# A nanobody against gamma-glutamyl-gamma-aminobutyrate hydrolase

Target, the hydrolase from Rhodospirillales: MAVRYPKLIGISCCQKAFGVFGMVNHAASDTYVRAVDQVVGAVPILIPANGKCADVSTLLDRLDGLILTGSRSNVAAEFYGGPPQISDDAPEDPARDQVTLPLVRGAIERGLPVLAICRGLQELNVALGGTLHQRLQEMPGKIDHSTPMQAHGPVRVGKAHFIAIRPGGVLDTIVQSTRLAVNSLHNQGIQRMARGLLVEARAIDGTIEAISGTGRGYLLGVQWHPEYDFDRDIASQRVFESFGAAVRGV

Starting nanobody: QVQLVESGGGLVQAGGSLRLSCAASGSTISIYGMGWYRQAPGKQRELVAVIFDGGPPGYADSVEGRSTISSDNAKNTVYLQLSSLKPEDTAVYYCNALVWTSPRSGAADVYWGQGTQVTVSS

Folding the sequences together gives this model.
């Protein structure tokens, strides 16, 4: 019998301090690991947030797809020419940015499947030359897209608002709908979208909630967290299924 | 190119009801969705209800069961019926509209009305 060789999916990490002594770890949520294992049917590999990806080609030659994960940390403002963060902002993670930004650029050049989630959508935009609003909730006419400070458990991951999906676009095809209820766990959002990207969805307040690429290969960014409920929400499951189909070449 | 005018706000006692209206005018043919939001003093603007072309309405948890959003397409008007009002519902209520302006690029415009005050006394 022939041995099957499974697909290998890179999952970006953050630097996180754990334990009583605050030891730095390279971490990603279990939800991404489960989505890759259970929906994509592939081997998940964690990519360290180690401050530099010296050989993007070496990593990408061994991967069949890339997931950029969500996080509460912000993309460092220097990477998009933004003003320095203030004390009320979430911390930056430049060790992550220095890995993920060149990695996603290299993946796009190769036509390697990319799924970018929440912070990952923001990294995708920045990597291609776009910019971010640092505090959406302070902008005129924007709603609060962030998690309440007292939120915990199911309230934090529940549906928070509705998005309009571009009719006939990539996301419409994936979720088979032109509207969707989504969770919302972000303070930042796209200010100027990079060239080579298309808007796939917006919140009613105009905030960009999903993007795709204009080039070859699968490229999808979503601003919400489908990894939180892919096992009980059909739209979230279809997002990971579409990535899996691209990874398998179908 | 779209103008939105809210009406129907006012002072009401707790337990009472109000019907808010949002009349759209101008280039309304491309409106994809309309929503009602509210902003209490010192708080961020929050979702109340949305209605998309050709779809069922959506509601925030805080008003589900106490609100109904509906549309009259002949009048380009969206309504928000609020019932069982509480002092916590006191806010300026805003209507908005999302319009796709370039389907190829996904560009859109968002229009807001100037708001209508709802005050719920105890």

The site centers on target strands containing F162, A164, R179 and R202, together with neighboring loops. Binder CDR2 lies against target F162 and R179, CDR3 reaches from target R166 to D205, and the framework meets target Q137, G141 and I143. Each chain is numbered sequentially, with no antibody scheme, and every substitution is in the binder. All structures and binding effects are predictions from modelled interfaces, not measurements.

1. It would seem that G55N, P56L, L98E and G106Y together leave predicted affinity far lower. The variant has no reliable pose, so new contacts cannot be described. Originally, binder P56 rests on target R179, L98 lies against target I204, and G106 hydrogen-bonds through its backbone to target R202. A charge beside I204 or a ring replacing glycine could be costly, but the effects cannot be separated.

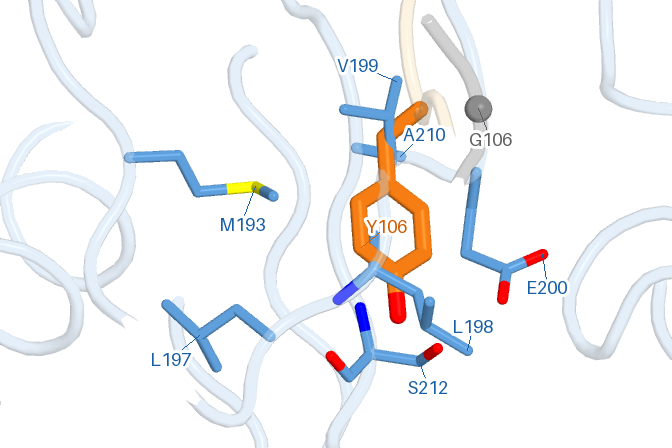
G106Y, laid onto the earlier pose near target L198, V199 and E200, with the old side chain gray, the new one orange and target residues blue. These views use one predicted model apiece and draw its polar contacts as dashes; some don't hold up in repeat predictions, and the text doesn't count them.

2. The combination G55P, G58D, G106D and A108L sends predicted affinity sharply down. Again the model cannot place the binder with confidence. In the starting design, the two CDR2 glycines only graze the target, while G106 and A108 in CDR3 both meet target R202. Replacing three glycines may restrict the backbone, though no single substitution can be blamed.

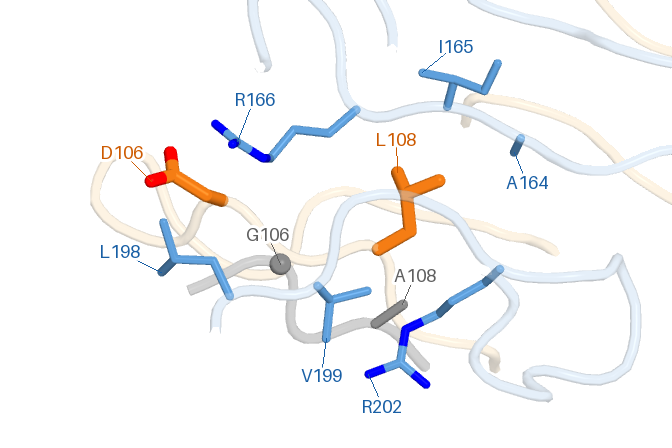
G106D and A108L near target R166, V199 and R202.

3. With A107V, predicted affinity is compromised. This CDR3 alanine brushes target R202, whereas valine makes no steady contact. Binder W100 and G106 also lose their contacts with R202, suggesting that the branched side chain disturbs how the loop sits.

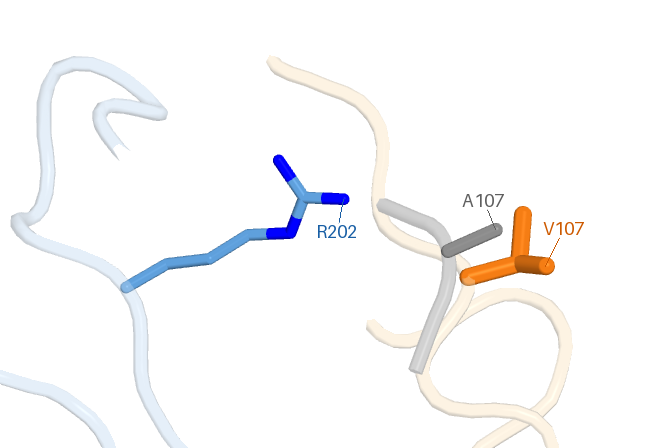
A107V near target R202.

4. Following L98F, the binder is predicted to bind more strongly. Leucine at this CDR3 position touches only target I204, while phenylalanine also reaches target A164 and R202. The broader ring probably covers this patch more fully. Binder R45 gains a backbone-to-backbone hydrogen bond with target D144, and the R104 backbone bonds to target R166, although A108 loses its packing on target R202. This becomes the best design so far.

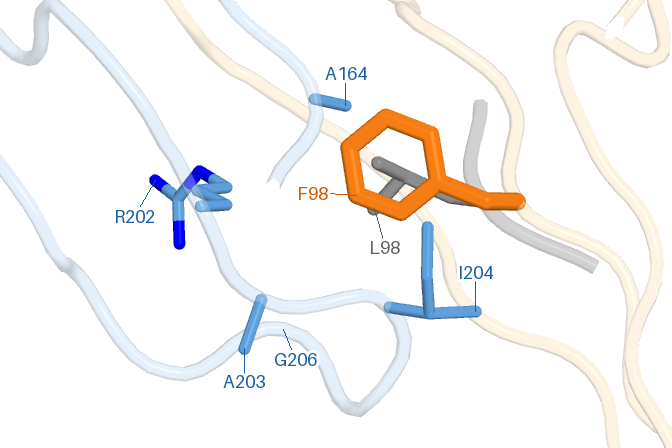
L98F among target A164, R202 and I204.

5. The P103G variant performs far worse in prediction than the best design so far. The CDR3 proline now only skims target R166 and P167, yet with glycine no dependable pose emerges. So light a contact hardly explains the loss. Glycine may leave the loop too flexible.

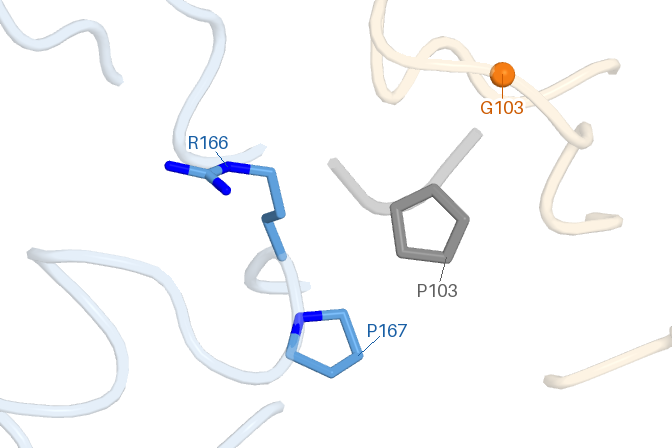
P103G, laid onto the earlier pose near target R166 and P167.

6. The predicted effect of W100Y on binding is strongly negative. The CDR3 tryptophan lies along target A164, I165, R166 and P167. Tyrosine keeps these contacts and adds a hydrogen bond to the A164 backbone, but the pose shifts. Binder R45 and R104 lose their bonds to target D144 and R166, and binder L47 leaves target H161. The larger indole ring may be what holds the whole binder in register.

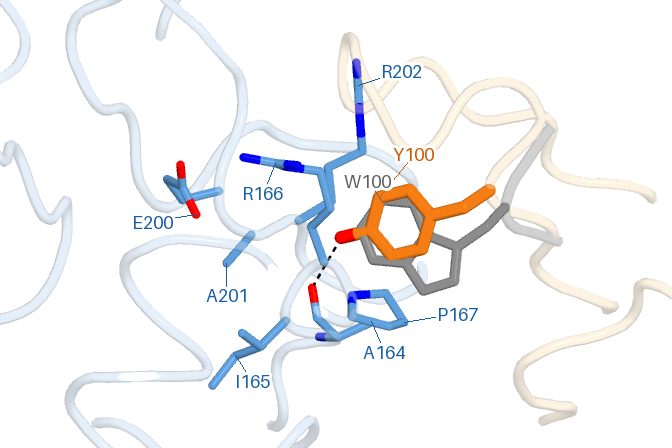
W100Y beside target A164, I165, R166 and P167.

7. A108Y appears to leave predicted affinity much lower. Alanine here in CDR3 has only slight contact with target R202, while tyrosine presses against both R202 and target G206. However, the bond from the binder R104 backbone to target R166 disappears. The added bulk may gain local contact at the expense of the loop's fit.

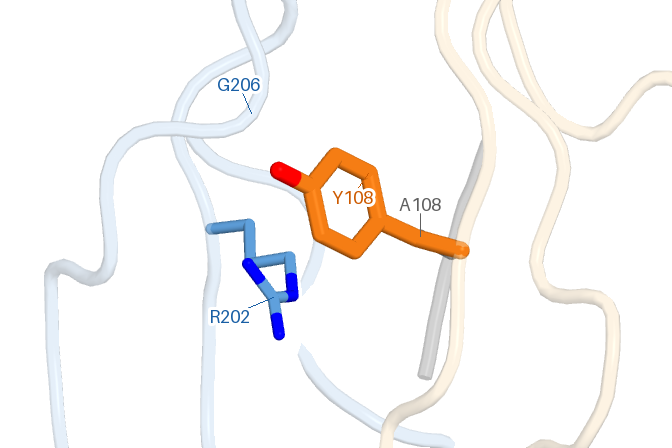
A108Y near target R202 and G206.

8. With F52P, G55A, Y59R and S105T, predicted affinity goes down. In CDR2, F52 spans target F162, A164 and R179, whereas proline retains only R179. Binder R59 gains packing on target A160, while A55 and T105 touch the target only lightly. Elsewhere, binder Y32 and V50 pick up target R179 and I204 respectively, and L47 loses target F162. Removing the aromatic ring is a plausible cause, but it is not tested alone.

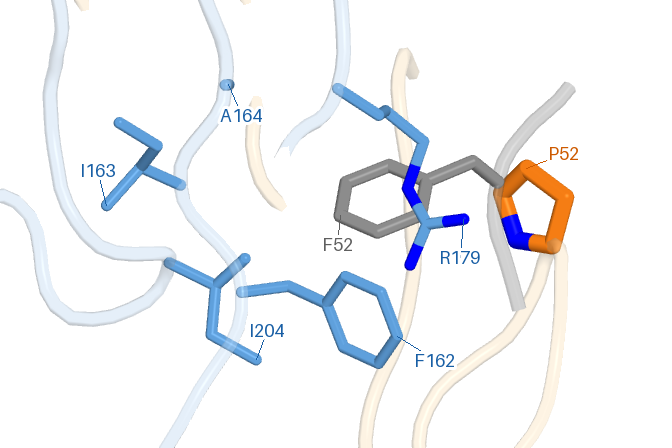
F52P near target F162, A164 and R179.

9. Predicted affinity with F98L, W100Y, T101R and V110I is severely compromised. No trustworthy pose is found for these CDR3 substitutions. They remove both rings that cover target A164 and alter the valine on target D205, while T101 had no steady contact to lose. The result agrees with trials 4 and 6, which favor F98 and W100, but says little about the other two positions.

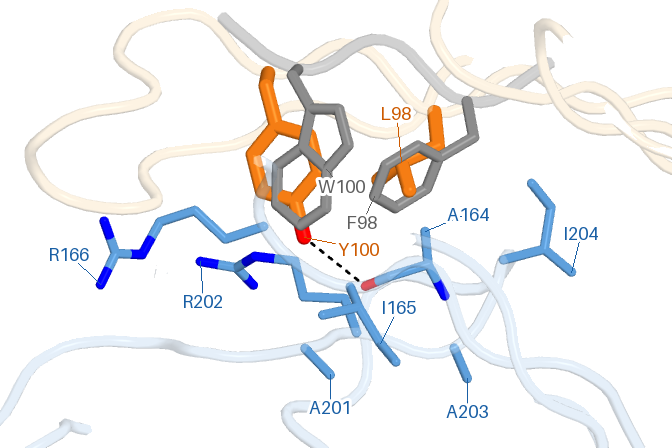
W100Y and F98L near target A164, R166, R202 and I204.

10. Following V110M, the binder is expected to bind far more weakly. Valine, late in CDR3, rests on target D205, and methionine extends to target I204 and G206 as well. Binder V50 gains contact with I204, while F52 loses target F162. The longer side chain may nudge CDR2 out of place, though these contacts do not clearly account for so large a loss.

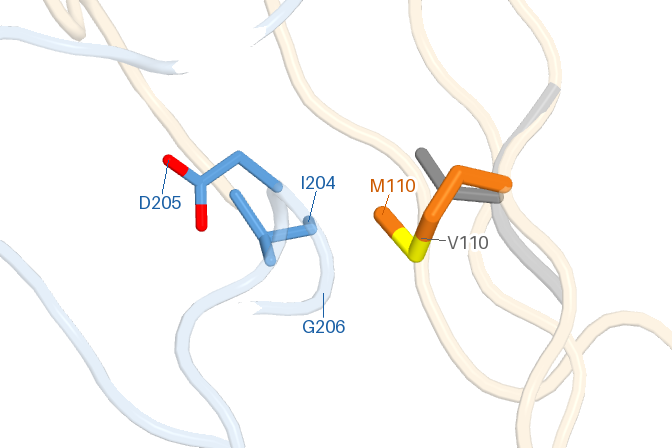
V110M beside target I204, D205 and G206.

11. The P103L variant performs better in prediction than the best design so far. Where proline only skims the target, leucine packs against target P167 and hydrogen-bonds through its backbone to target R166. A nonpolar side chain with more reach seems to suit the P167 ring. This substitution is carried forward with L98F.

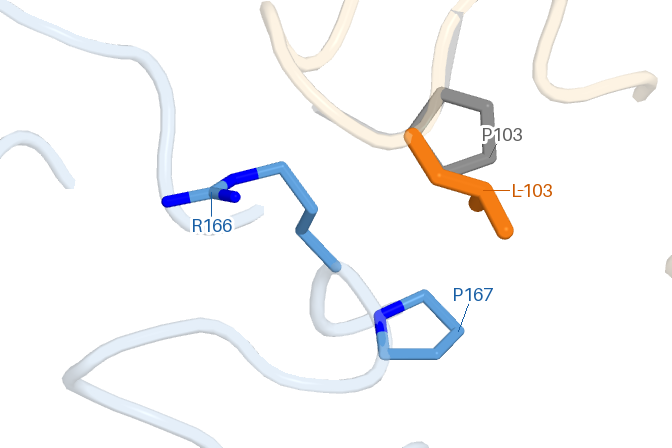
P103L beside target R166 and P167.

12. The predicted effect of S105T on binding is about neutral. The CDR3 serine lightly touches target R166, L198 and V199, and threonine forms a backbone-to-backbone hydrogen bond with V199. The extra bond brings no evident benefit, and the best design so far keeps serine.

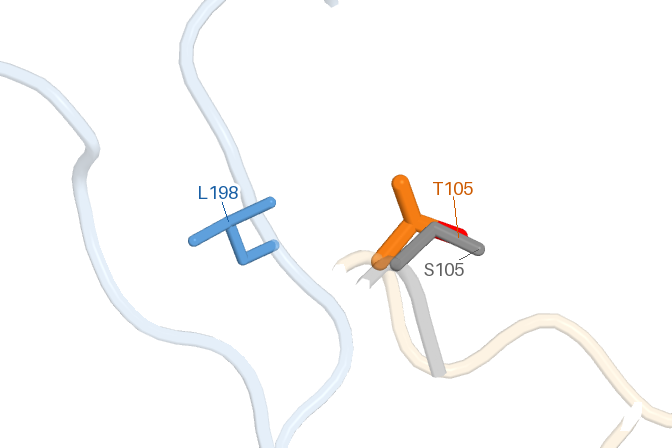
S105T near target L198.

13. It would seem that L103D leaves predicted affinity far lower. Aspartate keeps the backbone bond to target R166 but loses the packing on target P167, and it forms no salt bridge with the arginine. Taken with the glycine, proline and leucine results, this suggests that the position benefits from nonpolar contact with P167 and that the backbone bond is not enough.

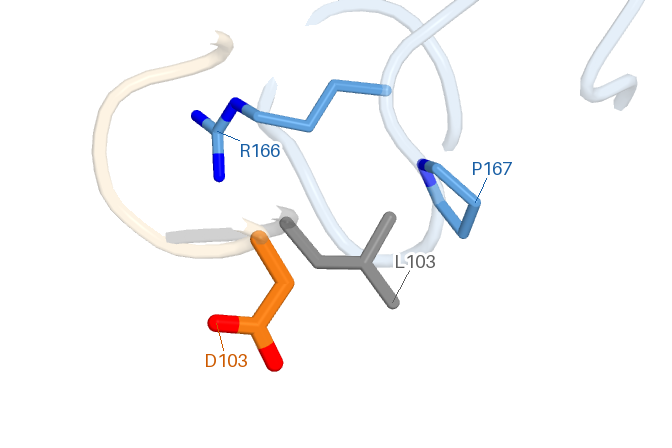
L103D beside target R166 and P167.

14. With I29S, G33A, D53R and S105T, predicted affinity goes up. In CDR1, position 29 has no steady contact before or after, and position 33 still only grazes target I204. In CDR2, R53 gives up the backbone bond that D53 made to target R179, while T105 in CDR3 again bonds to the target V199 backbone. Binder F52 gains target I163 and I204, as Y37 loses I204. Better seating of F52 may explain the gain, but no one substitution can be credited, and S105T alone was neutral. All four are kept.

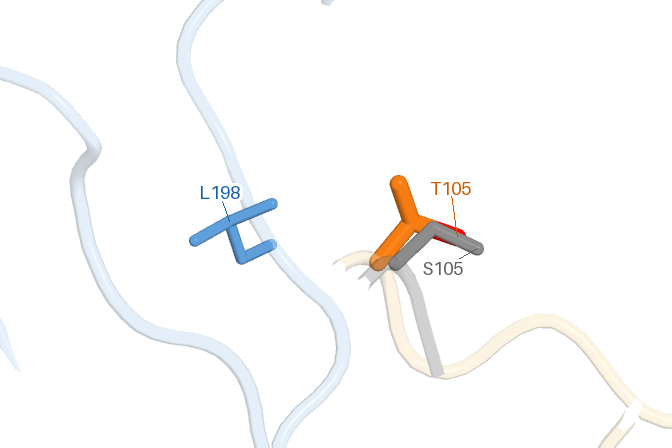
S105T near target L198.

The best design overall comes from trial 14 and carries I29S, G33A, D53R, L98F, P103L and S105T. Its modelled interface is confident, and its predicted binding is far better than that of the starting design.

Final nanobody: QVQLVESGGGLVQAGGSLRLSCAASGSTSSIYAMGWYRQAPGKQRELVAVIFRGGPPGYADSVEGRSTISSDNAKNTVYLQLSSLKPEDTAVYYCNAFVWTSLRTGAADVYWGQGTQVTVSS

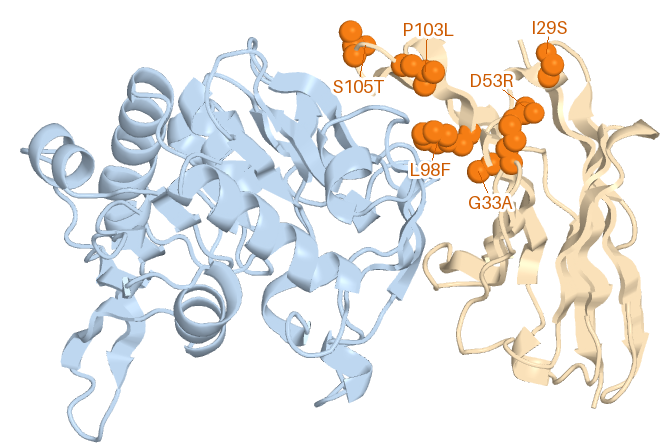
The final complex, with the target pale blue, the binder pale orange and the side chains that differ from the start as orange spheres.

The predictions favor aromatic cover around target A164. Binder F98 bridges it to target R202 and I204, W100 continues toward target P167, and F52 covers target F162 through A164, although the evidence for F52 comes only from combined substitutions. At binder position 103, they favor a nonpolar side chain such as leucine against target P167. Hydrogen bonds from the CDR3 backbone to target R166 and R202 accompany this packing. Binder Y32 on target T178, and framework Q44 and R45 on target Q137 and D144, complete the edges, though none is varied here.

The predictions also favor keeping binder positions 107, 108 and 110 compact, as alanine, alanine and valine. They disfavor tyrosine at 100 and glycine or aspartate at 103. On this target, an added contact or hydrogen bond is a poor guide by itself, since several substitutions that gain one lose contacts elsewhere and are predicted to bind more weakly.